Target, an HTH cro/C1-type domain-containing protein: MPDAEKELETVTSEIEAGIKAALVKHNISQAELSYLINENRPQITQAIKGYPGKRFVLIRKKIYQELNMN

Starting nanobody (both chains are numbered sequentially): QVQLVESGGGLVQPGGSLRLSCAASGSTDSIYLMGWYRQAPGKQRELVAHISRAGTTDYADSVKGRFTISRDNAKNTVYLQMNSLKPEDTAVYYCNEGRLSPTDDSGPPTIIVISWGQGTQVTVSS

Backbone model:
């Protein structure tokens, strides 16, 4: 596995772990998050997993704001 | 525990405008929704608008297009800009903080109000 792929896996794993820990901290389900940030569940799941692209960056920004992770 | 302090109510003519403010203090990290309810004499308290920390808004049908809720997370303050006011908007307006009920089924979650402000009177009269 090339070093860049290992680094990508590390960063995306850290994104997912951080958001999931924040959801537990606030006792917020992904269903509640869906309403709080006005995004559907499949796209939230993909954003949490660190999917690339402008849309998922924008979804993660809303997650960080809602969960006070900034 | 969260303290909510409202301001900006008053007397205004029909077609006029008012801006309500509500500052939250205390355990503000636990605030997920801030919003406004109103209660006219002899009527039940009803939702006017709410806004999440991410800026997602919802409005009662009777105020859509006339009222705008906004939120400054750094100041823990919510605002309600009320335009094109009508006599039927006359009520005591209550700031609140709340959350959504936990759910993982297909139904929409309900709002649970945790704290209320003391209320501010808005009167729309000729």
């Amino acid at each position: 596995m090339p070093d860049a792929e290992k680094e990508l896996e590390t960063v995306t794993s850290e994104i997912e772990a951080g958001i999931k820990a924040a959801l537990v901290k606030h006792n917020i389900s992904q269903a509640e998050l869906s309403y709080l940030i006005n995004e559907n569940r499949p796209q939230i799941t993909q954003a949490i997993k660190g999917y690339p692209g402008k849309r998922f960056v924008l979804i993660r920004k809303k997650i960080y704001q809602e969960l006070n992770m900034n | 525990q969260v303290q909510l302090v409202e301001s900006g109510g008053g007397l205004v003519q029909p077609g006029g405008s008012l801006r309500l403010s509500c500052a939250a203090s205390g355990s503000t990290d636990s605030i997920y929704l801030m919003g406004w309810y109103r209660q006219a004499p002899g009527k039940q308290r009803e939702l006017v608008a709410h806004i999440s920390r991410a800026g997602t808004t919802d409005y009662a049908d009777s105020v859509k297009g006339r009222f705008t809720i906004s939120r400054d997370n750094a100041k823990n303050t919510v605002y309600l800009q009320m335009n094109s006011l009508k006599p039927e908007d006359t009520a005591v307006y209550y700031c609140n903080e709340g959350r959504l009920s936990p759910t993982d089924d297909s139904g929409p979650p309900t709002i649970i109000v945790i704290s209320w402000g003391q209320g501010t009177q808005v009167t729309v009269s000729s």

Every structure and outcome here is computed rather than measured, with each effect judged at a predicted binding interface.

## Design 1

What happens when the nanobody's CDR3 loop gains one proline and gives up another, through L100P+P109I?

Result: A large predicted gain, and this design becomes the current lead. P100 keeps the leucine's contacts with target E32 and L36 and adds Y35, while I109 rests against Y35 as the proline did. Binder L33 and H50 also settle against Y35, and binder Y32 reaches target L36, although binder A54 leaves target I37. The pair seems to improve the fit around this helix, but neither substitution can be credited alone.

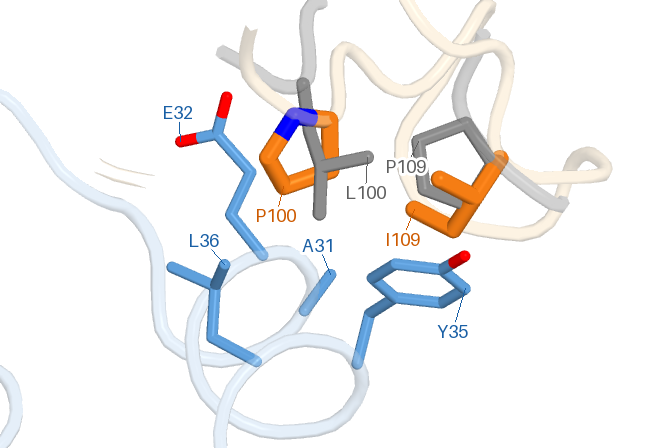
L100P+P109I beside target E32, Y35 and L36, with old side chains in gray, new ones in orange and target residues in blue. In every panel, a dashed line is a polar contact in that particular model; the text follows the consensus of the predictions, so the two can differ.

## Design 2

How does the lead respond to more hydrophobic side chains in CDR2, with S52V+R53Y?

Result: Computed binding goes down sharply, and the complex cannot be modelled reliably. In the lead, S52 hydrogen-bonds to the backbone of target L36, and R53 lies along target Q65, E66 and N68. Valine lacks serine's hydroxyl, which may be part of the cost.

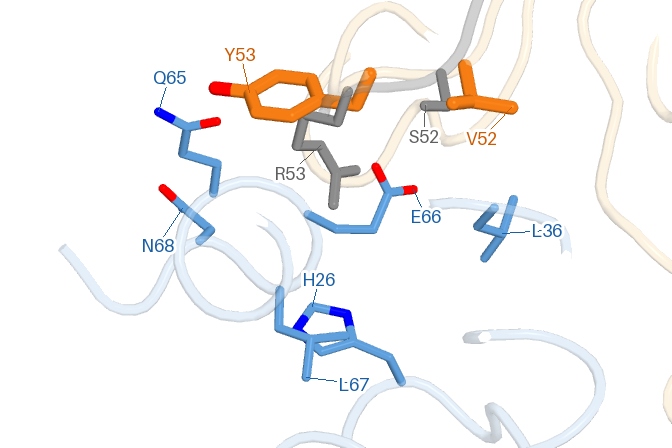
S52V+R53Y near target L36, Q65, E66 and N68.

## Design 3

What if S52 stays, and the CDR2 substitutions are R53Y+A54N?

Result: This design comes out far behind in the prediction, with no dependable placement on the target. The lead's R53 and A54 both hydrogen-bond to target E66 through their backbones. A larger residue at 54 might crowd that close approach, though its effect cannot be separated from the tyrosine's.

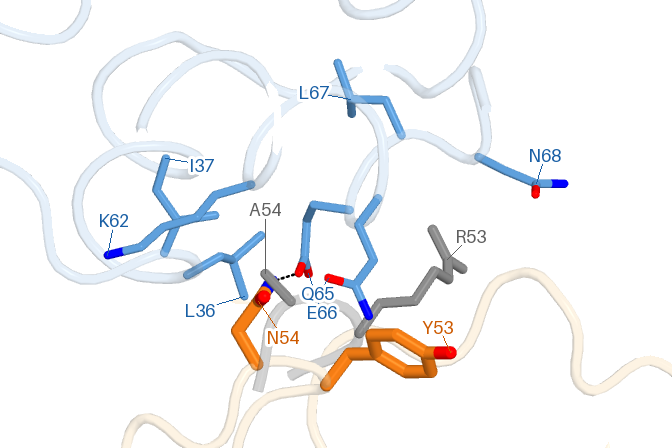
R53Y+A54N with target K62, Q65, E66 and N68.

## Design 4

What comes of removing one CDR2 histidine and adding another, in H50A+R53H?

Result: A large predicted loss, and the binding geometry becomes uncertain. In the lead, H50 lies against target Y35 and hydrogen-bonds to it, a role alanine is unlikely to fill. Histidine at 53 also lacks the reach of the arginine, which extends along target Q65, E66 and N68.

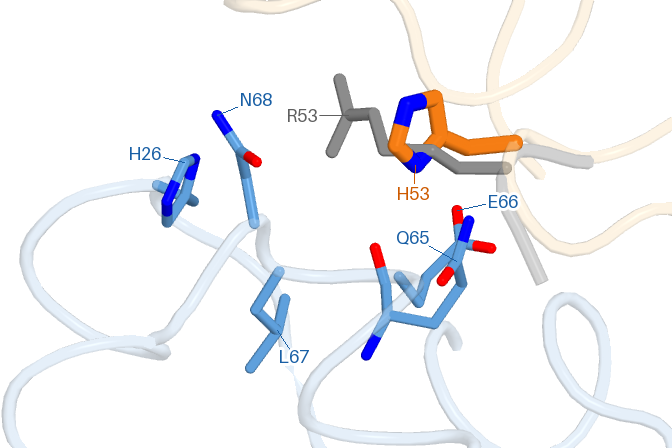
R53H beside target Q65, E66 and N68.

## Design 5

How does L33H+S52P, spanning CDR1 and CDR2, compare with the lead?

Result: Predicted binding is much weaker, and no trustworthy arrangement emerges. The lead's L33 offers a nonpolar surface to target Y35 and L36, which histidine would make more polar. Proline removes the hydroxyl that bonds to the L36 backbone and may also distort CDR2.

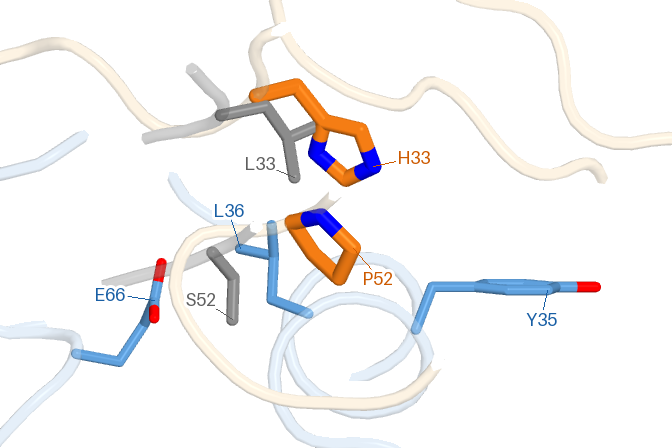
L33H+S52P near target Y35, L36 and E66.

## Design 6

What about a smaller ring in CDR1 and a positive charge in CDR3, Y32H+S101R?

Result: The pair is computed to be favorable and becomes the current lead. Like the tyrosine, H32 touches target H26, I28 and L36 and hydrogen-bonds to H26. It gives up a bond to the H26 backbone but engages both the side chain and backbone of target E66. Binder S52 gains a bond to E66 and binder R99 one to the H26 backbone, while binder R53 loses its bond to the E66 backbone.

R101, like the serine, only grazes target E32. The histidine is therefore the likelier contributor, perhaps because its two ring nitrogens suit a site between polar partners, but it is not tested alone.

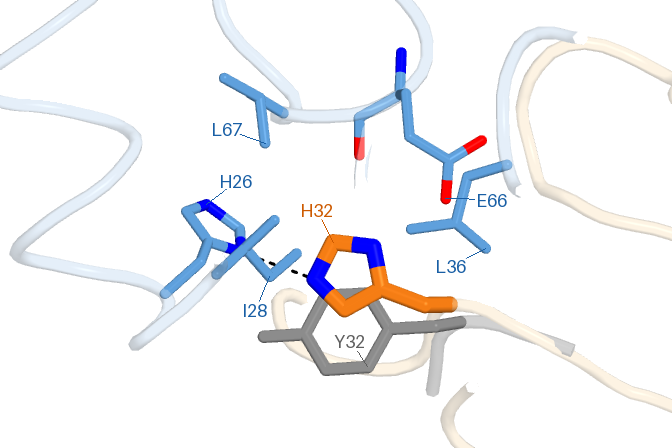
Y32H among target H26, I28, L36 and E66.

## Design 7

Which way does L33N+I109L, in CDR1 and CDR3, move the new lead?

Result: Computed binding goes down. L109 still meets target Y35, but N33 scarcely reaches target L36, and binder H32 no longer rests against target E66. A short polar amide is probably a poorer partner for L36 than leucine is.

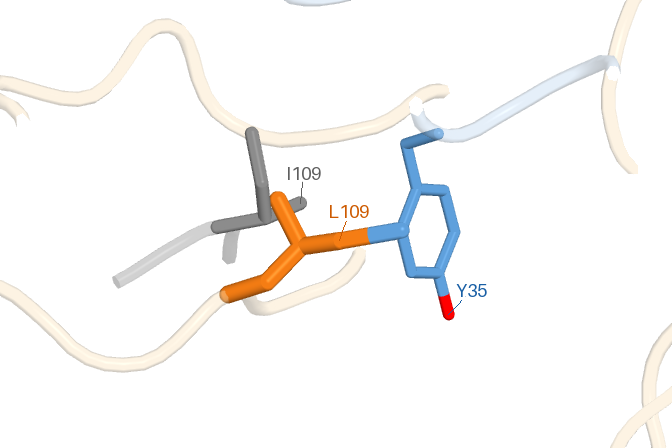
I109L next to target Y35.

## Design 8

Suppose position 33 turns aromatic and position 53 shrinks: what does L33F+R53T do?

Result: It is computed to be strongly unfavorable. F33 touches target Y35 as well as L36, but binder H50 loses both its hydrogen bond and its close fit to Y35, suggesting that the new ring displaces it. T53 retains a backbone bond to target E66 but gives up the arginine's contacts with target N68.

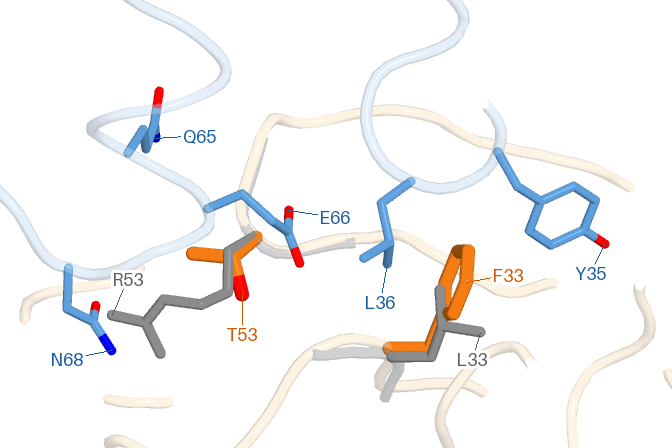
L33F+R53T with target Y35, L36, Q65, E66 and N68.

## Design 9

What is the effect of removing two CDR2 charges with R53Y+D58V?

Result: A predicted loss. Y53 still contacts target E66 but lacks the arginine's hydrogen bonds to target N68 and the Q65 backbone. Binder A54 picks up contacts with Q65 and E66, apparently too little to compensate. Position 58 only skims target Y35 either way, so the contacts point more toward 53.

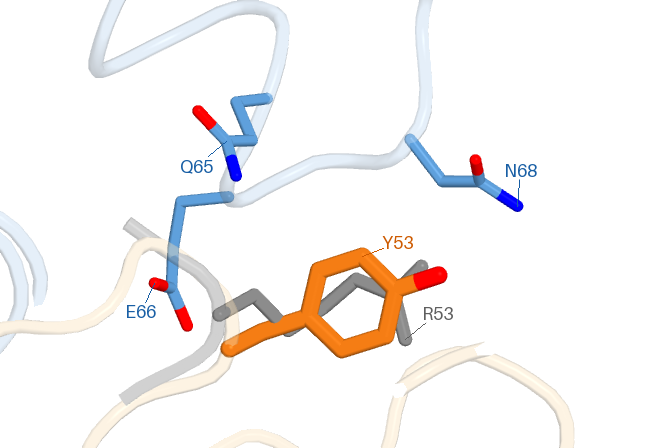
R53Y beside target Q65, E66 and N68.

## Design 10

What if CDR1 regains its tyrosine next to a glutamine, in H32Y+L33Q?

Result: The design falls far behind in the prediction. Y32 stays with target H26 and I28 but loses the histidine's hold on target E66 and L36. Q33 makes only marginal contact with target Y35 and L36, and binder H50 loses its bond to Y35. Some new contacts form elsewhere, but both substitutions appear to loosen CDR1.

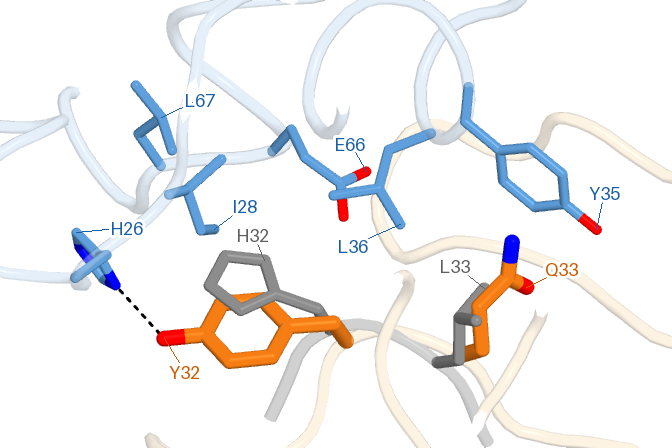
H32Y+L33Q near target H26, I28, Y35, L36 and E66.

## Design 11

How does T56I+P100L fare, placing isoleucine in CDR2 and restoring the original leucine in CDR3?

Result: Predicted binding is weaker. T56 hydrogen-bonds to the backbone of target L36, whereas I56 simply lies against L36, I37 and N38. L100 touches the same target residues as the proline. The missing bond or the loss of proline's rigidity could matter, and the contacts do not settle which.

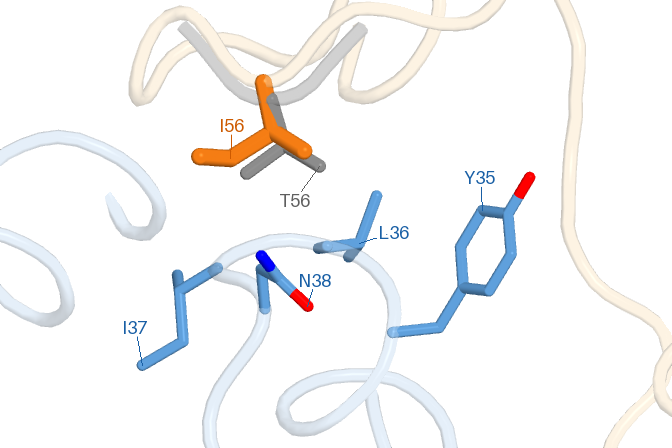
T56I beside target L36, I37 and N38.

## Design 12

What follows from L33I+S52P, a leucine isomer in CDR1 with proline in CDR2?

Result: Computed binding drops steeply. I33 keeps the contact with target L36. P52 also touches L36 but loses the serine's bonds to that residue's backbone and to target E66. Binder T56 loses its own bond to L36, and binder H50 and R53 lose contacts too, which suggests a disturbance across CDR2.

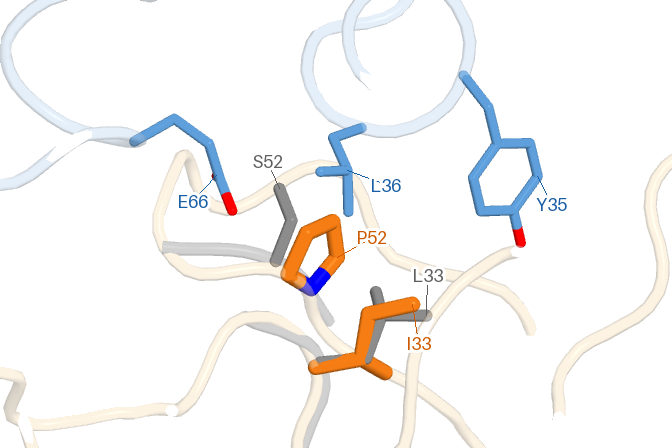
L33I+S52P with target Y35, L36 and E66.

## Design 13

What do negative charges in CDR2 and CDR3 bring, with S52E+R101E?

Result: A large predicted loss, with no reliable model of the complex. In the lead, S52 bonds to target E66, and R101 sits at the edge of target E32. Each new glutamate would thus approach a like charge, and the one at 52 may also be too long for its site.

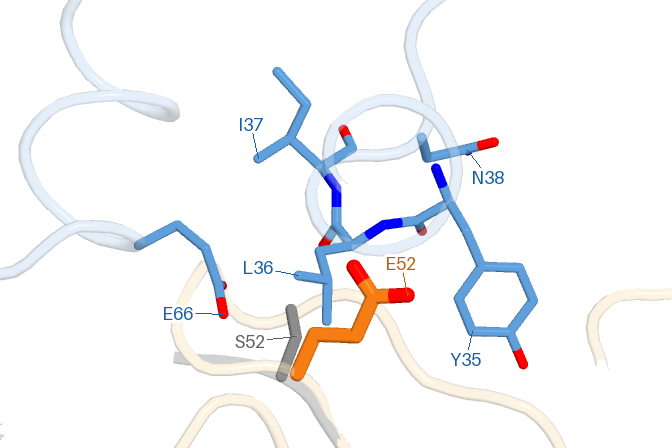
S52E laid onto the lead's pose, near target L36, I37 and E66.

## Design 14

Where does D29E+R53Q land, with polar replacements in CDR1 and CDR2?

Result: Predicted binding is about the same, and the lead stays. E29 bonds to target N68 through its backbone instead of its side chain. Q53 leaves N68 but hydrogen-bonds to the backbones of target Q65 and E66. Those bonds may offset the contacts lost here and at binder H32 and P100, suggesting that a flexible hydrogen-bond donor can serve at 53 without a charge.

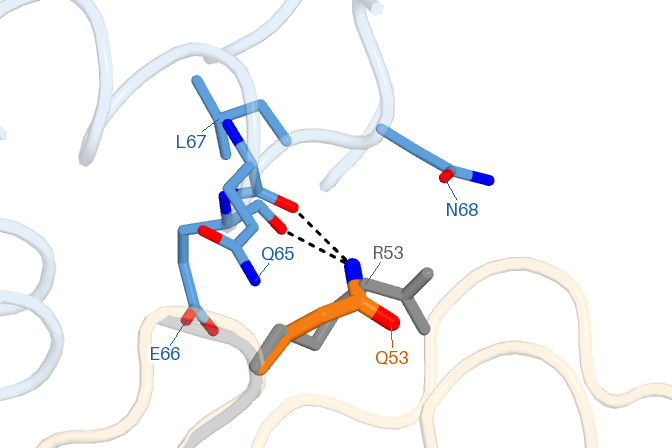
R53Q alongside target Q65, E66 and N68.

## Design 15

What happens when two small CDR2 residues become rings, in S52Y+A54H?

Result: The pair is computed to be highly unfavorable, and the nanobody's placement is unresolved. The lead's S52 sits against target L36 and its A54 against target K62, with both bonding to target E66. There is probably too little room for rings where the loop comes so close.

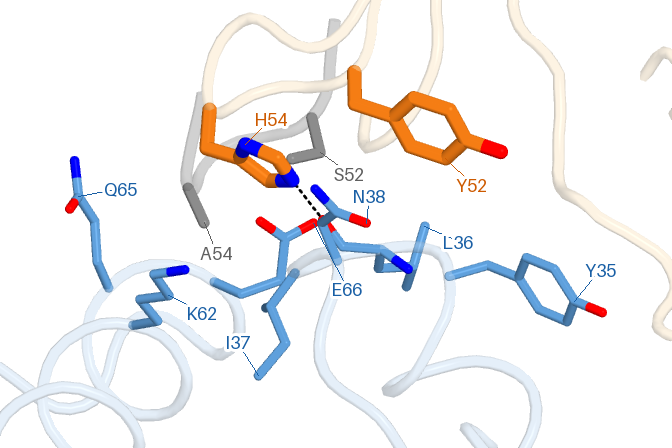
S52Y+A54H near target L36, I37, K62 and E66.

## Design 16

How do valine in CDR2 and tyrosine in CDR3, T56V+P100Y, compare with the lead?

Result: The design comes out roughly level in the prediction and is not carried forward. V56 trades the bond to the target L36 backbone for contact with L36, I37 and N38, so that bond appears dispensable. Y100 still meets target Y35 and L36, and its backbone now bonds to target E32. This may balance the loss of binder L33's contact with L36 and binder H50's with Y35.

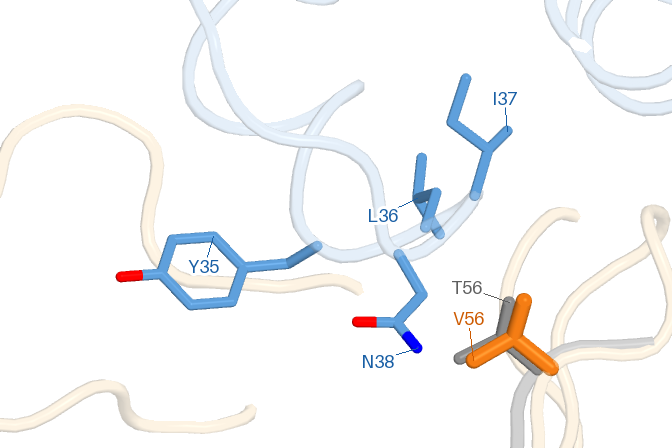
T56V next to target L36, I37 and N38.

## Design 17

What does S52F+P102T do, adding a ring to CDR2 and taking a proline from CDR3?

Result: Predicted binding is far weaker. F52 touches target Y35 and L36 but cannot make the serine's hydrogen bonds. Binder L33 and H50 lose contacts with that helix, and binder R53 loses its backbone bond to target E66, as if the ring wedges the surfaces apart. The backbone of T102 gains a bond to target E32, apparently too little to compensate.

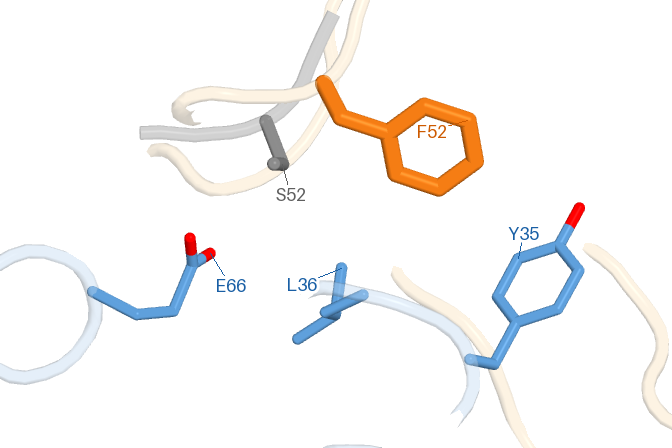
S52F with target Y35, L36 and E66.

## Design 18

What about S30N+P102L, an amide in CDR1 and a leucine in CDR3?

Result: Computed binding goes up, making this the current lead. Where S30 hardly reached target H26, the longer N30 rests against it and forms a hydrogen bond. L102 bonds to target E32 through its backbone, plausibly using the NH that proline lacks. Binder I109 also reaches E32, and the backbone of binder D29 bonds to target N68. Either substitution, or both, may supply the gain.

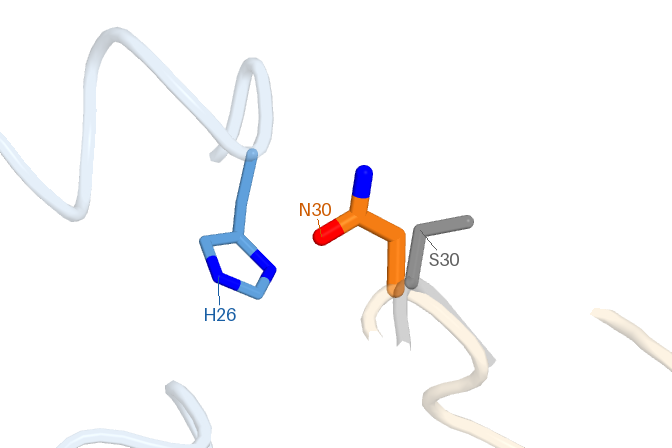
S30N beside target H26.

## Design 19

How does this lead respond to T56M+I109V, lengthening a CDR2 side chain and shortening one in CDR3?

Result: Computed binding is essentially unchanged, so the lead is kept. M56 exchanges the bond to the target L36 backbone for contact with Y35 and L36. V109 still touches target Y35 but no longer reaches E32. The added nonpolar contact may make up for these losses.

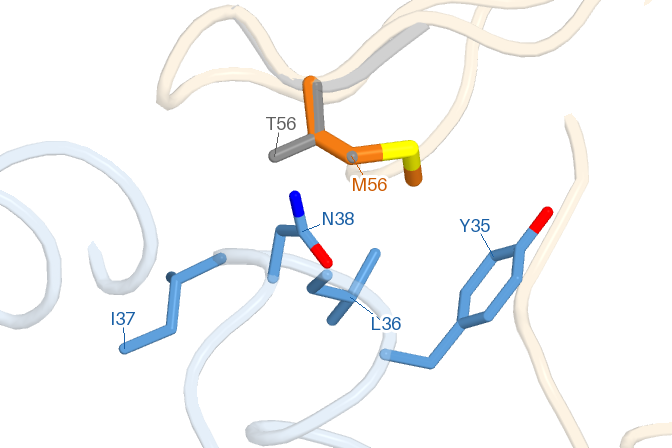
T56M near target Y35, L36, I37 and N38.

## What the predictions favor

The best design overall is design 18, which carries L100P+P109I, Y32H+S101R and S30N+P102L. It comes out far ahead of the starting nanobody in the prediction, and its interface is modelled with confidence.

Final sequence: QVQLVESGGGLVQPGGSLRLSCAASGSTDNIHLMGWYRQAPGKQRELVAHISRAGTTDYADSVKGRFTISRDNAKNTVYLQMNSLKPEDTAVYYCNEGRPRLTDDSGPITIIVISWGQGTQVTVSS

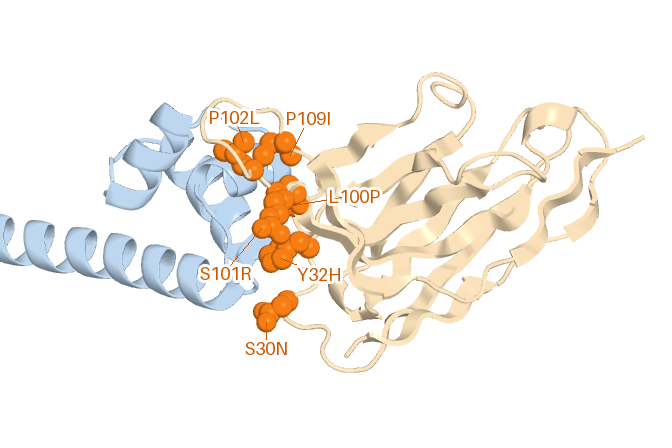
The final complex, with the target in pale blue, the binder in pale orange and side chains that differ from the start as orange spheres.

The predictions favor a binder that covers target Y35 and L36 with mostly nonpolar side chains and surrounds them with hydrogen bonds. Binder L33, P100, I109 and I111 provide the cover, with H50 bonding to Y35. On the polar side, binder H32 bridges target H26 and E66, binder N30 adds a bond to H26, and binder R99 holds the backbone of target H26 and N27. A residue with a free backbone NH at binder position 102 can bond to target E32.

In CDR2, the favored pattern is a small hydroxyl at 52 linking target L36 and E66, a flexible donor such as arginine or glutamine at 53, and a small residue at 54. Binder position 56 looks more permissive, since designs with valine or methionine hold level, although the one with isoleucine falls behind.

The predictions argue against bulk, negative charge or proline at binder position 52, rings at 53, and polar or aromatic replacements for L33. Because every substitution comes paired with another, these preferences are inferences, best supported where several designs agree, as at positions 33 and 52.